Substitutions in a nanobody against Aidingimonas BamC

The target was BamC, a subunit of the beta-barrel assembly machine, from Aidingimonas: MKGRFLIPSMLLMLAVTGCTTTPLPEQPRAQVMAVDAGAALQEAALMFADKGYVVRYADADLGRIDAERIGRPAYRVRLEVVEQGDRVLVSFSGRRGSQPIDPVSFDPLLAELQARLGRSP

The starting binder was a nanobody, numbered here sequentially along its chain: QVQLAETGGGLVQPGGARTLSCAASESGFLYIPMGWYRQAPGKPRELVAEINHRGKAVYGDSLKGRFTISRDNAANTVNLQMNNLAPEDTALYYCNALAFSRGSLGLYWGQGTQVTVSS

Modelled complex:
Amino acid sequence: MKGRFLIPSMLLMLAVTGCTTTPLPEQPRAQVMAVDAGAALQEAALMFADKGYVVRYADADLGRIDAERIGRPAYRVRLEVVEQGDRVLVSFSGRRGSQPIDPVSFDPLLAELQARLGRSP
Amino acid sequence: QVQLAETGGGLVQPGGARTLSCAASESGFLYIPMGWYRQAPGKPRELVAEINHRGKAVYGDSLKGRFTISRDNAANTVNLQMNNLAPEDTALYYCNALAFSRGSLGLYWGQGTQVTVSS
């Protein structure tokens, strides 16, 4: 029986990047609504404008609006609308400065959007 | 495609006044807000003013009440009256608008108009 030399596997150190900073994730406040995605986006844009938000980004194909209330720190809100068959999932998330906003803080915006869309209880 | 055309830029002496105007090209859209931003060399773009379709305005913090935004909904035009201009107001001024039509929602930008305040 011939012995074989086992070459120890060299530990491949992929020292790619040193430090990466991972921001705290935003947690969404979401609800399913029985409305058209275009209607939800339009009413959300109107709602943001009526409440003195400045819209920073809007894209109907992505179903996304980014809005900001000017301040120190800035209050930044993202609305997302995702089609789910004959319904949409509407979600709010955001940051106050660098801090994620507690999802329950979006309840007033969510409730007002529902009221504007005239949804059933 | 919505296009925004700014006018009214140019050279102004300190303490002077100027009105910027911006017109949207498409009449079939609802322009929910229209507004003005500015960018000085080496600085981030900042809000100057925004006015919604109901006439409610929001102003940037740096204006010290010297600027007034207004809009004409029939003409889809937004104006910025700038008073008591100072060298720190020198910037490229951009019009923007959030426009909606038949499920199409988009934020549009003009090319910008230069305002230069120098003696």
């Amino acid at each position: 029986m011939k012995g074989r030399f086992l070459i120890p596997s060299m530990l491949l150190m992929l020292a790619v990047t040193g430090c990466t900073t991972t921001p705290l994730p935003e947690q969404p406040r979401a609800q399913v609504m029985a409305v058209d995605a275009g209607a939800a986006l339009q009413e959300a844009a109107l709602m943001f404008a009526d409440k003195g938000y400045v819209v920073r980004y809007a894209d109907a194909d992505l179903g996304r609006i980014d809005a900001e209330r000017i301040g120190r720190p800035a209050y930044r809100v993202r609305l997302e609308v995702v089609e789910q068959g004959d319904r949409v999932l509407v979600s709010f998330s955001g940051r106050r400065g660098s801090q994620p906003i507690d999802p329950v803080s979006f309840d007033p915006l969510l409730a007002e959007l529902q009221a504007r869309l005239g949804r059933s209880p | 495609q919505v296009q925004l055309a700014e006018t009214g830029g140019g050279l102004v002496q300190p303490g002077g006044a100027r009105t910027l105007s911006c017109a949207a090209s498409e009449s079939g859209f609802l322009y929910i807000p229209m507004g003005w931003y500015r960018q000085a060399p080496g600085k981030p773009r900042e809000l100057v003013a925004e006015i919604n379709h109901r006439g409610k305005a929001v102003y940037g913090d740096s204006l010290k009440g010297r600027f007034t935004i207004s809009r004409d909904n029939a003409a889809n035009t937004v104006n910025l009256q700038m008073n008591n201009l100072a060298p720190e107001d020198t910037a490229l001024y951009y019009c923007n608008a959030l426009a909606f039509s038949r499920g199409s929602l988009g934020l549009y930008w003009g090319q910008g108009t230069q305002v230069t305040v120098s003696s």

The site on BamC comprised a helical stretch from G38 to D50, a turn, and strand residues V54 to A58 and I65, with neighbouring loops. All the structures and binding effects described here were computed, and none was measured.

The first candidate was R54→Y in CDR2, where the arginine lay against target D50 and formed a salt bridge with it. Of the starting design and the variant, the starting design was by far the better predicted binder. The variant could not be placed reliably on the target, probably because tyrosine had no positive charge to offer the carboxylate.

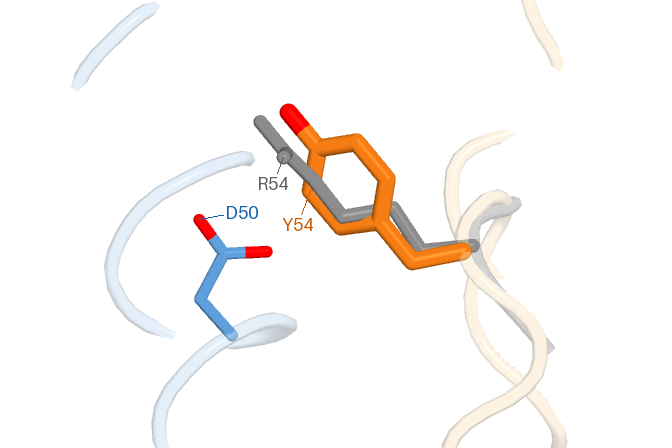
R54→Y near target D50, with the old side chain in gray, the new one in orange and the target in blue. These views use one predicted model apiece and draw its polar contacts as dashes; the discussion ignores those that don't recur across predictions.

Next came H53→Y in CDR2, where the histidine only grazed target L46 and D50. Predicted binding was enhanced, and this became the best design so far. The tyrosine packed against both residues and hydrogen-bonded to D50, while binder L105 picked up target L41. Its longer reach and terminal hydroxyl seemed to suit a leucine and an aspartate lying side by side.

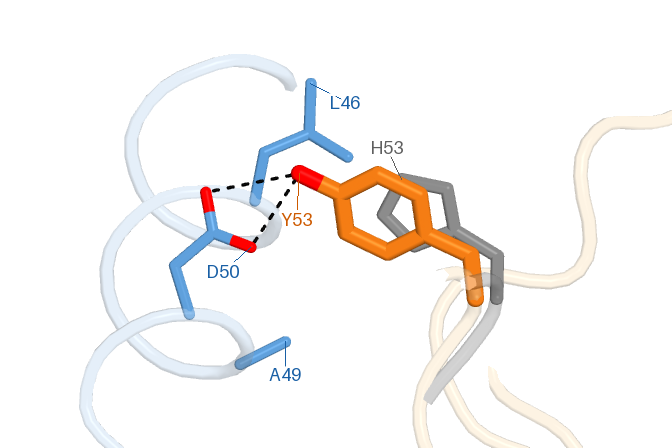
H53→Y with target L46, A49 and D50.

With Y53 carried forward, I32→P replaced a CDR1 isoleucine that rested on target A45 and L46. Predicted affinity fell sharply, and no convincing complex emerged. Proline probably gave up hydrophobic reach toward the helix and may also have distorted the loop.

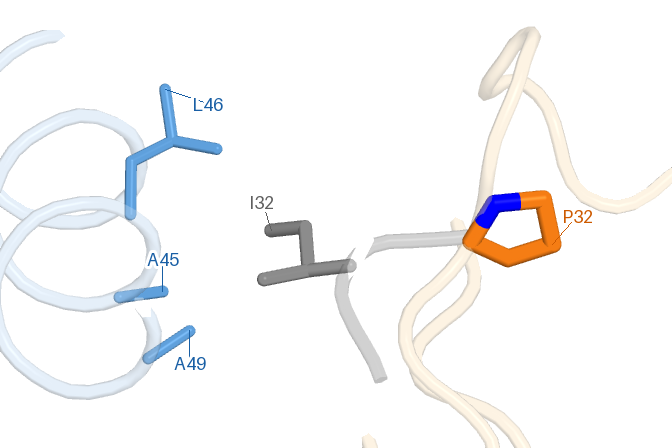
I32→P laid onto the earlier design's pose, with target A45, L46 and A49.

V58→I lengthened a CDR2 valine that sat against target G52 and V54. Modelled recognition improved, making this the best design so far. The contacts did not explain the gain: the isoleucine kept G52, but in this model neither it nor binder L47 packed on target V54. The extra carbon may simply have fitted the turn better.

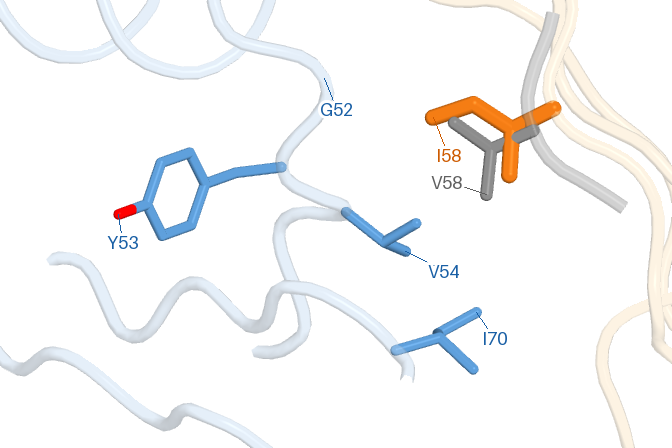
V58→I with target G52, Y53, V54 and I70.

I32→P was then tried in the design carrying Y53 and I58, where the isoleucine still met target A45 and L46. Introducing it was predicted to weaken binding greatly. Again there was no dependable pose, so I58 evidently did not compensate.

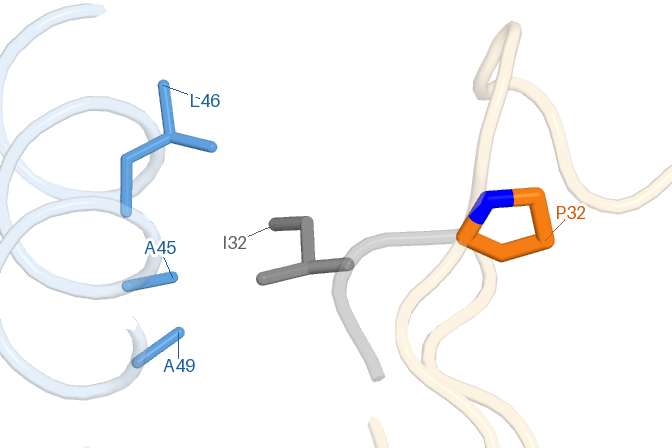
I32→P in the I58 background, laid onto the earlier design's pose, with target A45, L46 and A49.

Y53→W exchanged the binder tyrosine that packed on target L46 and D50 and hydrogen-bonded to the latter. Of the two, the best design so far was the better predicted binder. Tryptophan kept only L46, and binder I32, N52 and R54 each lost a contact. The larger ring, lacking the hydroxyl, probably unsettled its neighbours.

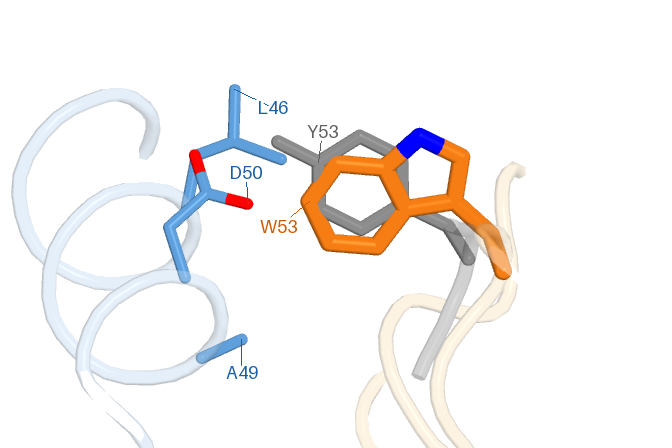
Y53→W with target L46, A49 and D50.

In CDR3, L105→S altered a leucine that lay against target A45 and I65. Computed binding was greatly diminished, and the variant found no reliable placement. A small polar side chain presumably could not cover this hydrophobic patch between helix and strand.

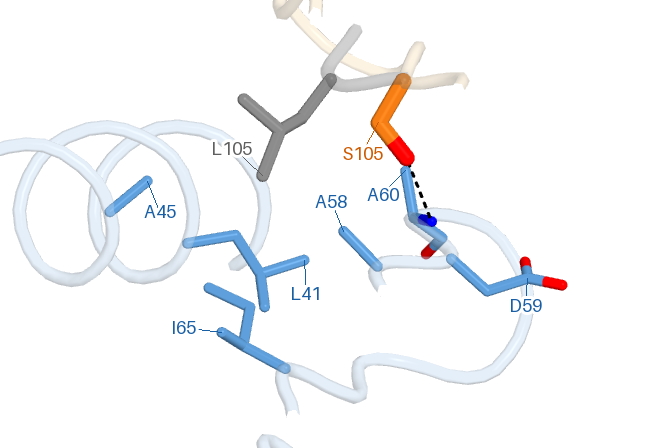
L105→S with target L41, A45, A58, D59, A60 and I65.

G103→L added a side chain to a CDR3 glycine that just brushed target G38 and Q42. Predicted affinity decreased. The leucine made no consistent target contact, and binder L105 lost target A45. The loop may have needed glycine's flexibility to seat L105.

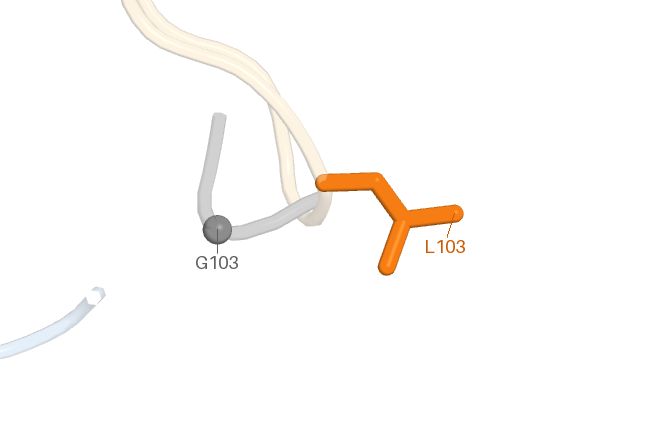
G103→L, with the old binder laid onto the new pose and no target residue close enough to draw.

R54→H returned to the binder arginine paired with target D50. Modelled recognition was far poorer than in the best design so far. Histidine hardly reached D50, and binder Y53 lost its hold on it too, although binder N52 gained a hydrogen bond to D50 and F100 reached target G38. As with tyrosine, the missing salt bridge was the likely cause, histidine being short and mostly neutral.

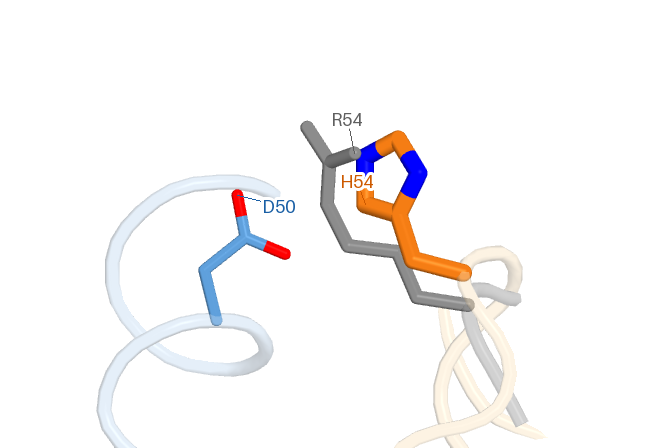
R54→H with target D50.

P33→L changed a CDR1 proline that had no persistent contact with the target. It was predicted to improve binding greatly, and the variant became the best design so far. Leucine packed on target A49 and V55, while binder F100 gained target G38 and binder L107 gained target Y57. It probably filled a hydrophobic gap between helix and strand, though freeing the backbone from proline may also have helped.

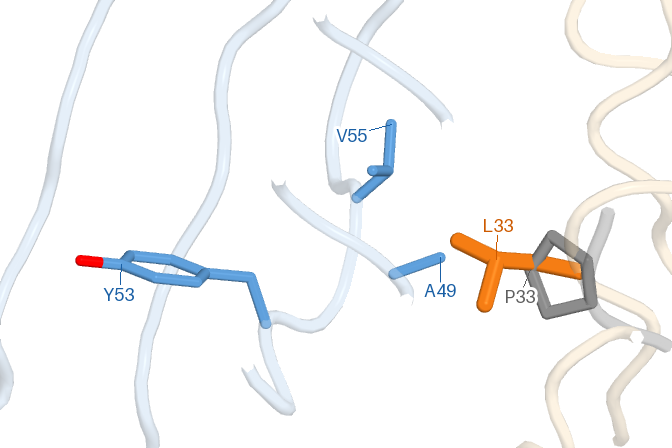
P33→L with target A49, Y53 and V55.

With L33 now retained, N52→F replaced a CDR2 asparagine that hydrogen-bonded to the backbone of target A49. The best design so far was much the better predicted binder of the two, and the variant had no trustworthy pose. Phenylalanine could not supply that bond and was probably too bulky so near the helix.

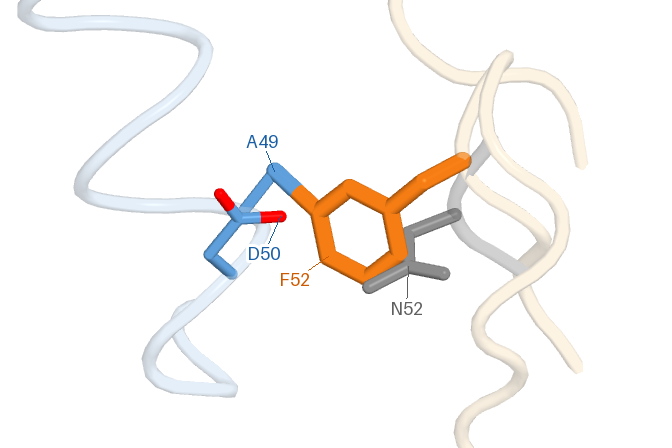
N52→F with target A49 and D50.

L105→V shortened the binder leucine resting on target A45 and I65. Computed binding was diminished. Valine packed on target L41 instead, and binder F100 lost target G38, while binder L107 picked up target R56. The milder penalty than with serine suggested that hydrophobicity helped here but leucine's length also mattered.

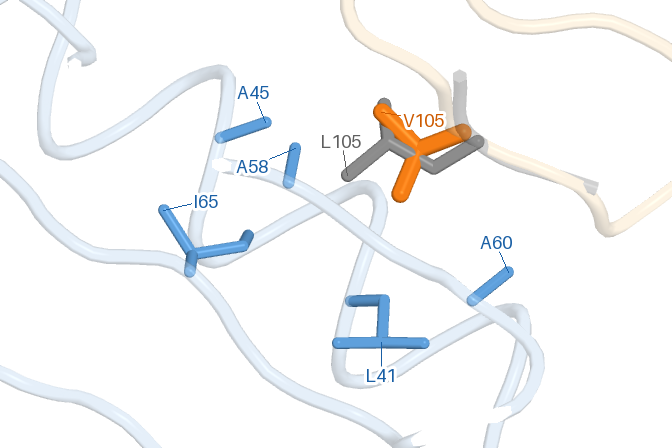
L105→V with target L41, A45, A58, A60 and I65.

L33→Y put an aromatic ring where the binder leucine met target A49 and V55. Predicted affinity dropped steeply. Tyrosine kept both contacts and even hydrogen-bonded to the V55 backbone, but binder E50 lost target V54 and binder L107 lost target Y57. The ring was probably too large for the gap and displaced the surrounding interface.

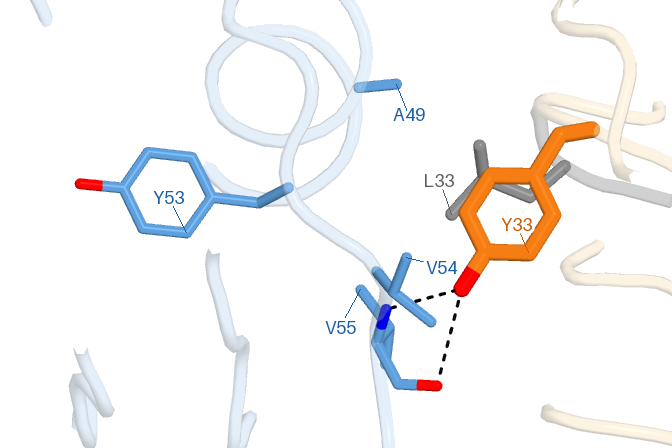
L33→Y with target A49, Y53, V54 and V55.

I32→S revisited the binder isoleucine on target A45 and L46. Modelled recognition was far poorer than in the best design so far. The nanobody adopted a different pose, with serine only skimming target V54 and V55. Since serine and proline both fared badly, the loss of isoleucine's hydrophobic bulk was the simplest shared explanation.

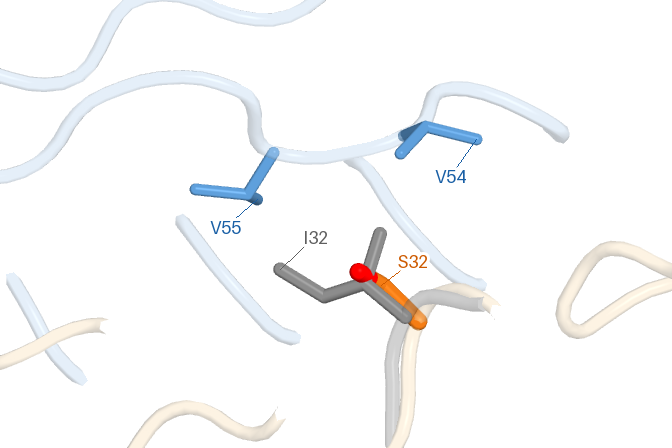
I32→S, with the old binder laid onto the new pose, beside target V54 and V55.

I58→A trimmed the binder isoleucine, which in the best design so far lay against target G52 and V54. This was predicted to weaken binding greatly. Alanine made only glancing contact with V54. The order of alanine, valine and isoleucine suggested that aliphatic bulk was needed to reach the turn.

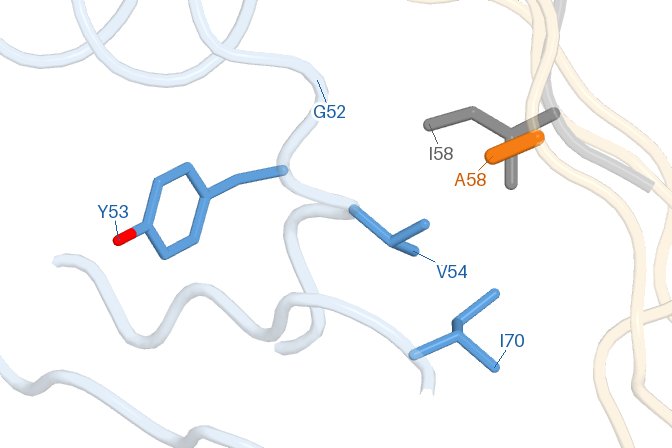
I58→A with target G52, Y53, V54 and I70.

F100→N replaced a CDR3 phenylalanine that covered target G38 and Q42. Of the two, the best design so far was the stronger predicted binder by a wide margin. Asparagine packed on Q42 and hydrogen-bonded to it, but G38 was left uncovered and binder L107 lost target Y57. A glycine leaves a helix surface open, which a flat ring probably covered better than a small amide.

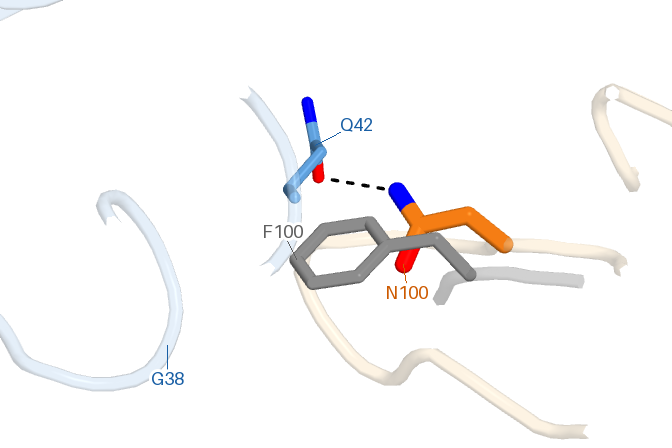
F100→N with target G38 and Q42.

F100→R put a long, charged side chain in place of that same ring on target G38 and Q42. Computed binding was greatly diminished. Yet arginine formed a salt bridge with target D36, packed on G38, and hydrogen-bonded to Q42 and the G38 backbone. The contacts alone did not explain this; as with asparagine, polar bonds that compete with water may have been a poor exchange for a buried ring.

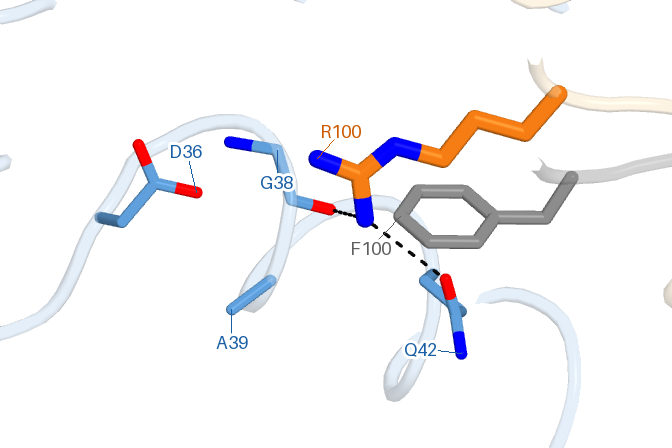
F100→R with target D36, G38, A39 and Q42.

The best design overall carried P33→L, H53→Y and V58→I. It had a confidently modelled interface and was predicted to bind far better than the starting nanobody.

Its sequence was: QVQLAETGGGLVQPGGARTLSCAASESGFLYILMGWYRQAPGKPRELVAEINYRGKAIYGDSLKGRFTISRDNAANTVNLQMNNLAPEDTALYYCNALAFSRGSLGLYWGQGTQVTVSS

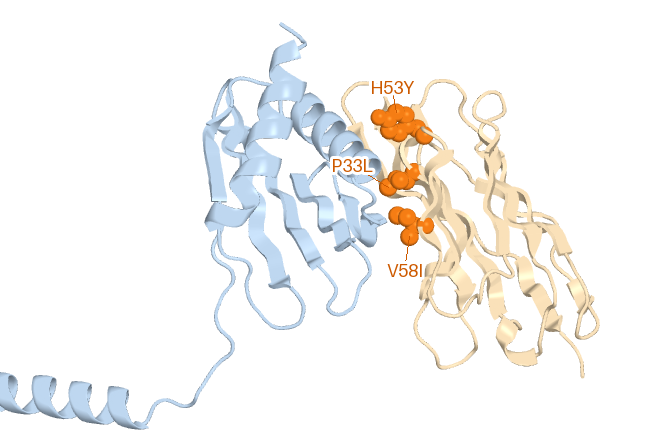
The final complex, with the target in pale blue, the binder in pale orange and the side chains that differ from the start as orange spheres.

For this target, the predictions favored well-fitted hydrophobic side chains along the helix and adjoining strands. In the binder, that meant isoleucine at 32 against target A45 and L46, leucine at 33 against A49 and V55, isoleucine at 58 against G52 and V54, phenylalanine at 100 over G38 and Q42, and leucine at 105 against A45 and I65. At the end of the helix they favored a polar cluster in CDR2: asparagine at 52 for the backbone of target A49, tyrosine at 53 for L46 and D50, and arginine at 54 for the charge of D50. Binder Y37, E50, L98 and L107 also met the target strand but were not varied.

The predictions disfavored shrinking the hydrophobic anchors or making them polar, placing proline at 32 or 33, removing the charge at 54, and replacing glycine at 103 with leucine. They also disfavored oversized rings, namely tyrosine at 33, phenylalanine at 52 and tryptophan at 53. In these models, extra hydrogen bonds or a new salt bridge did not make up for a side chain that fitted less well.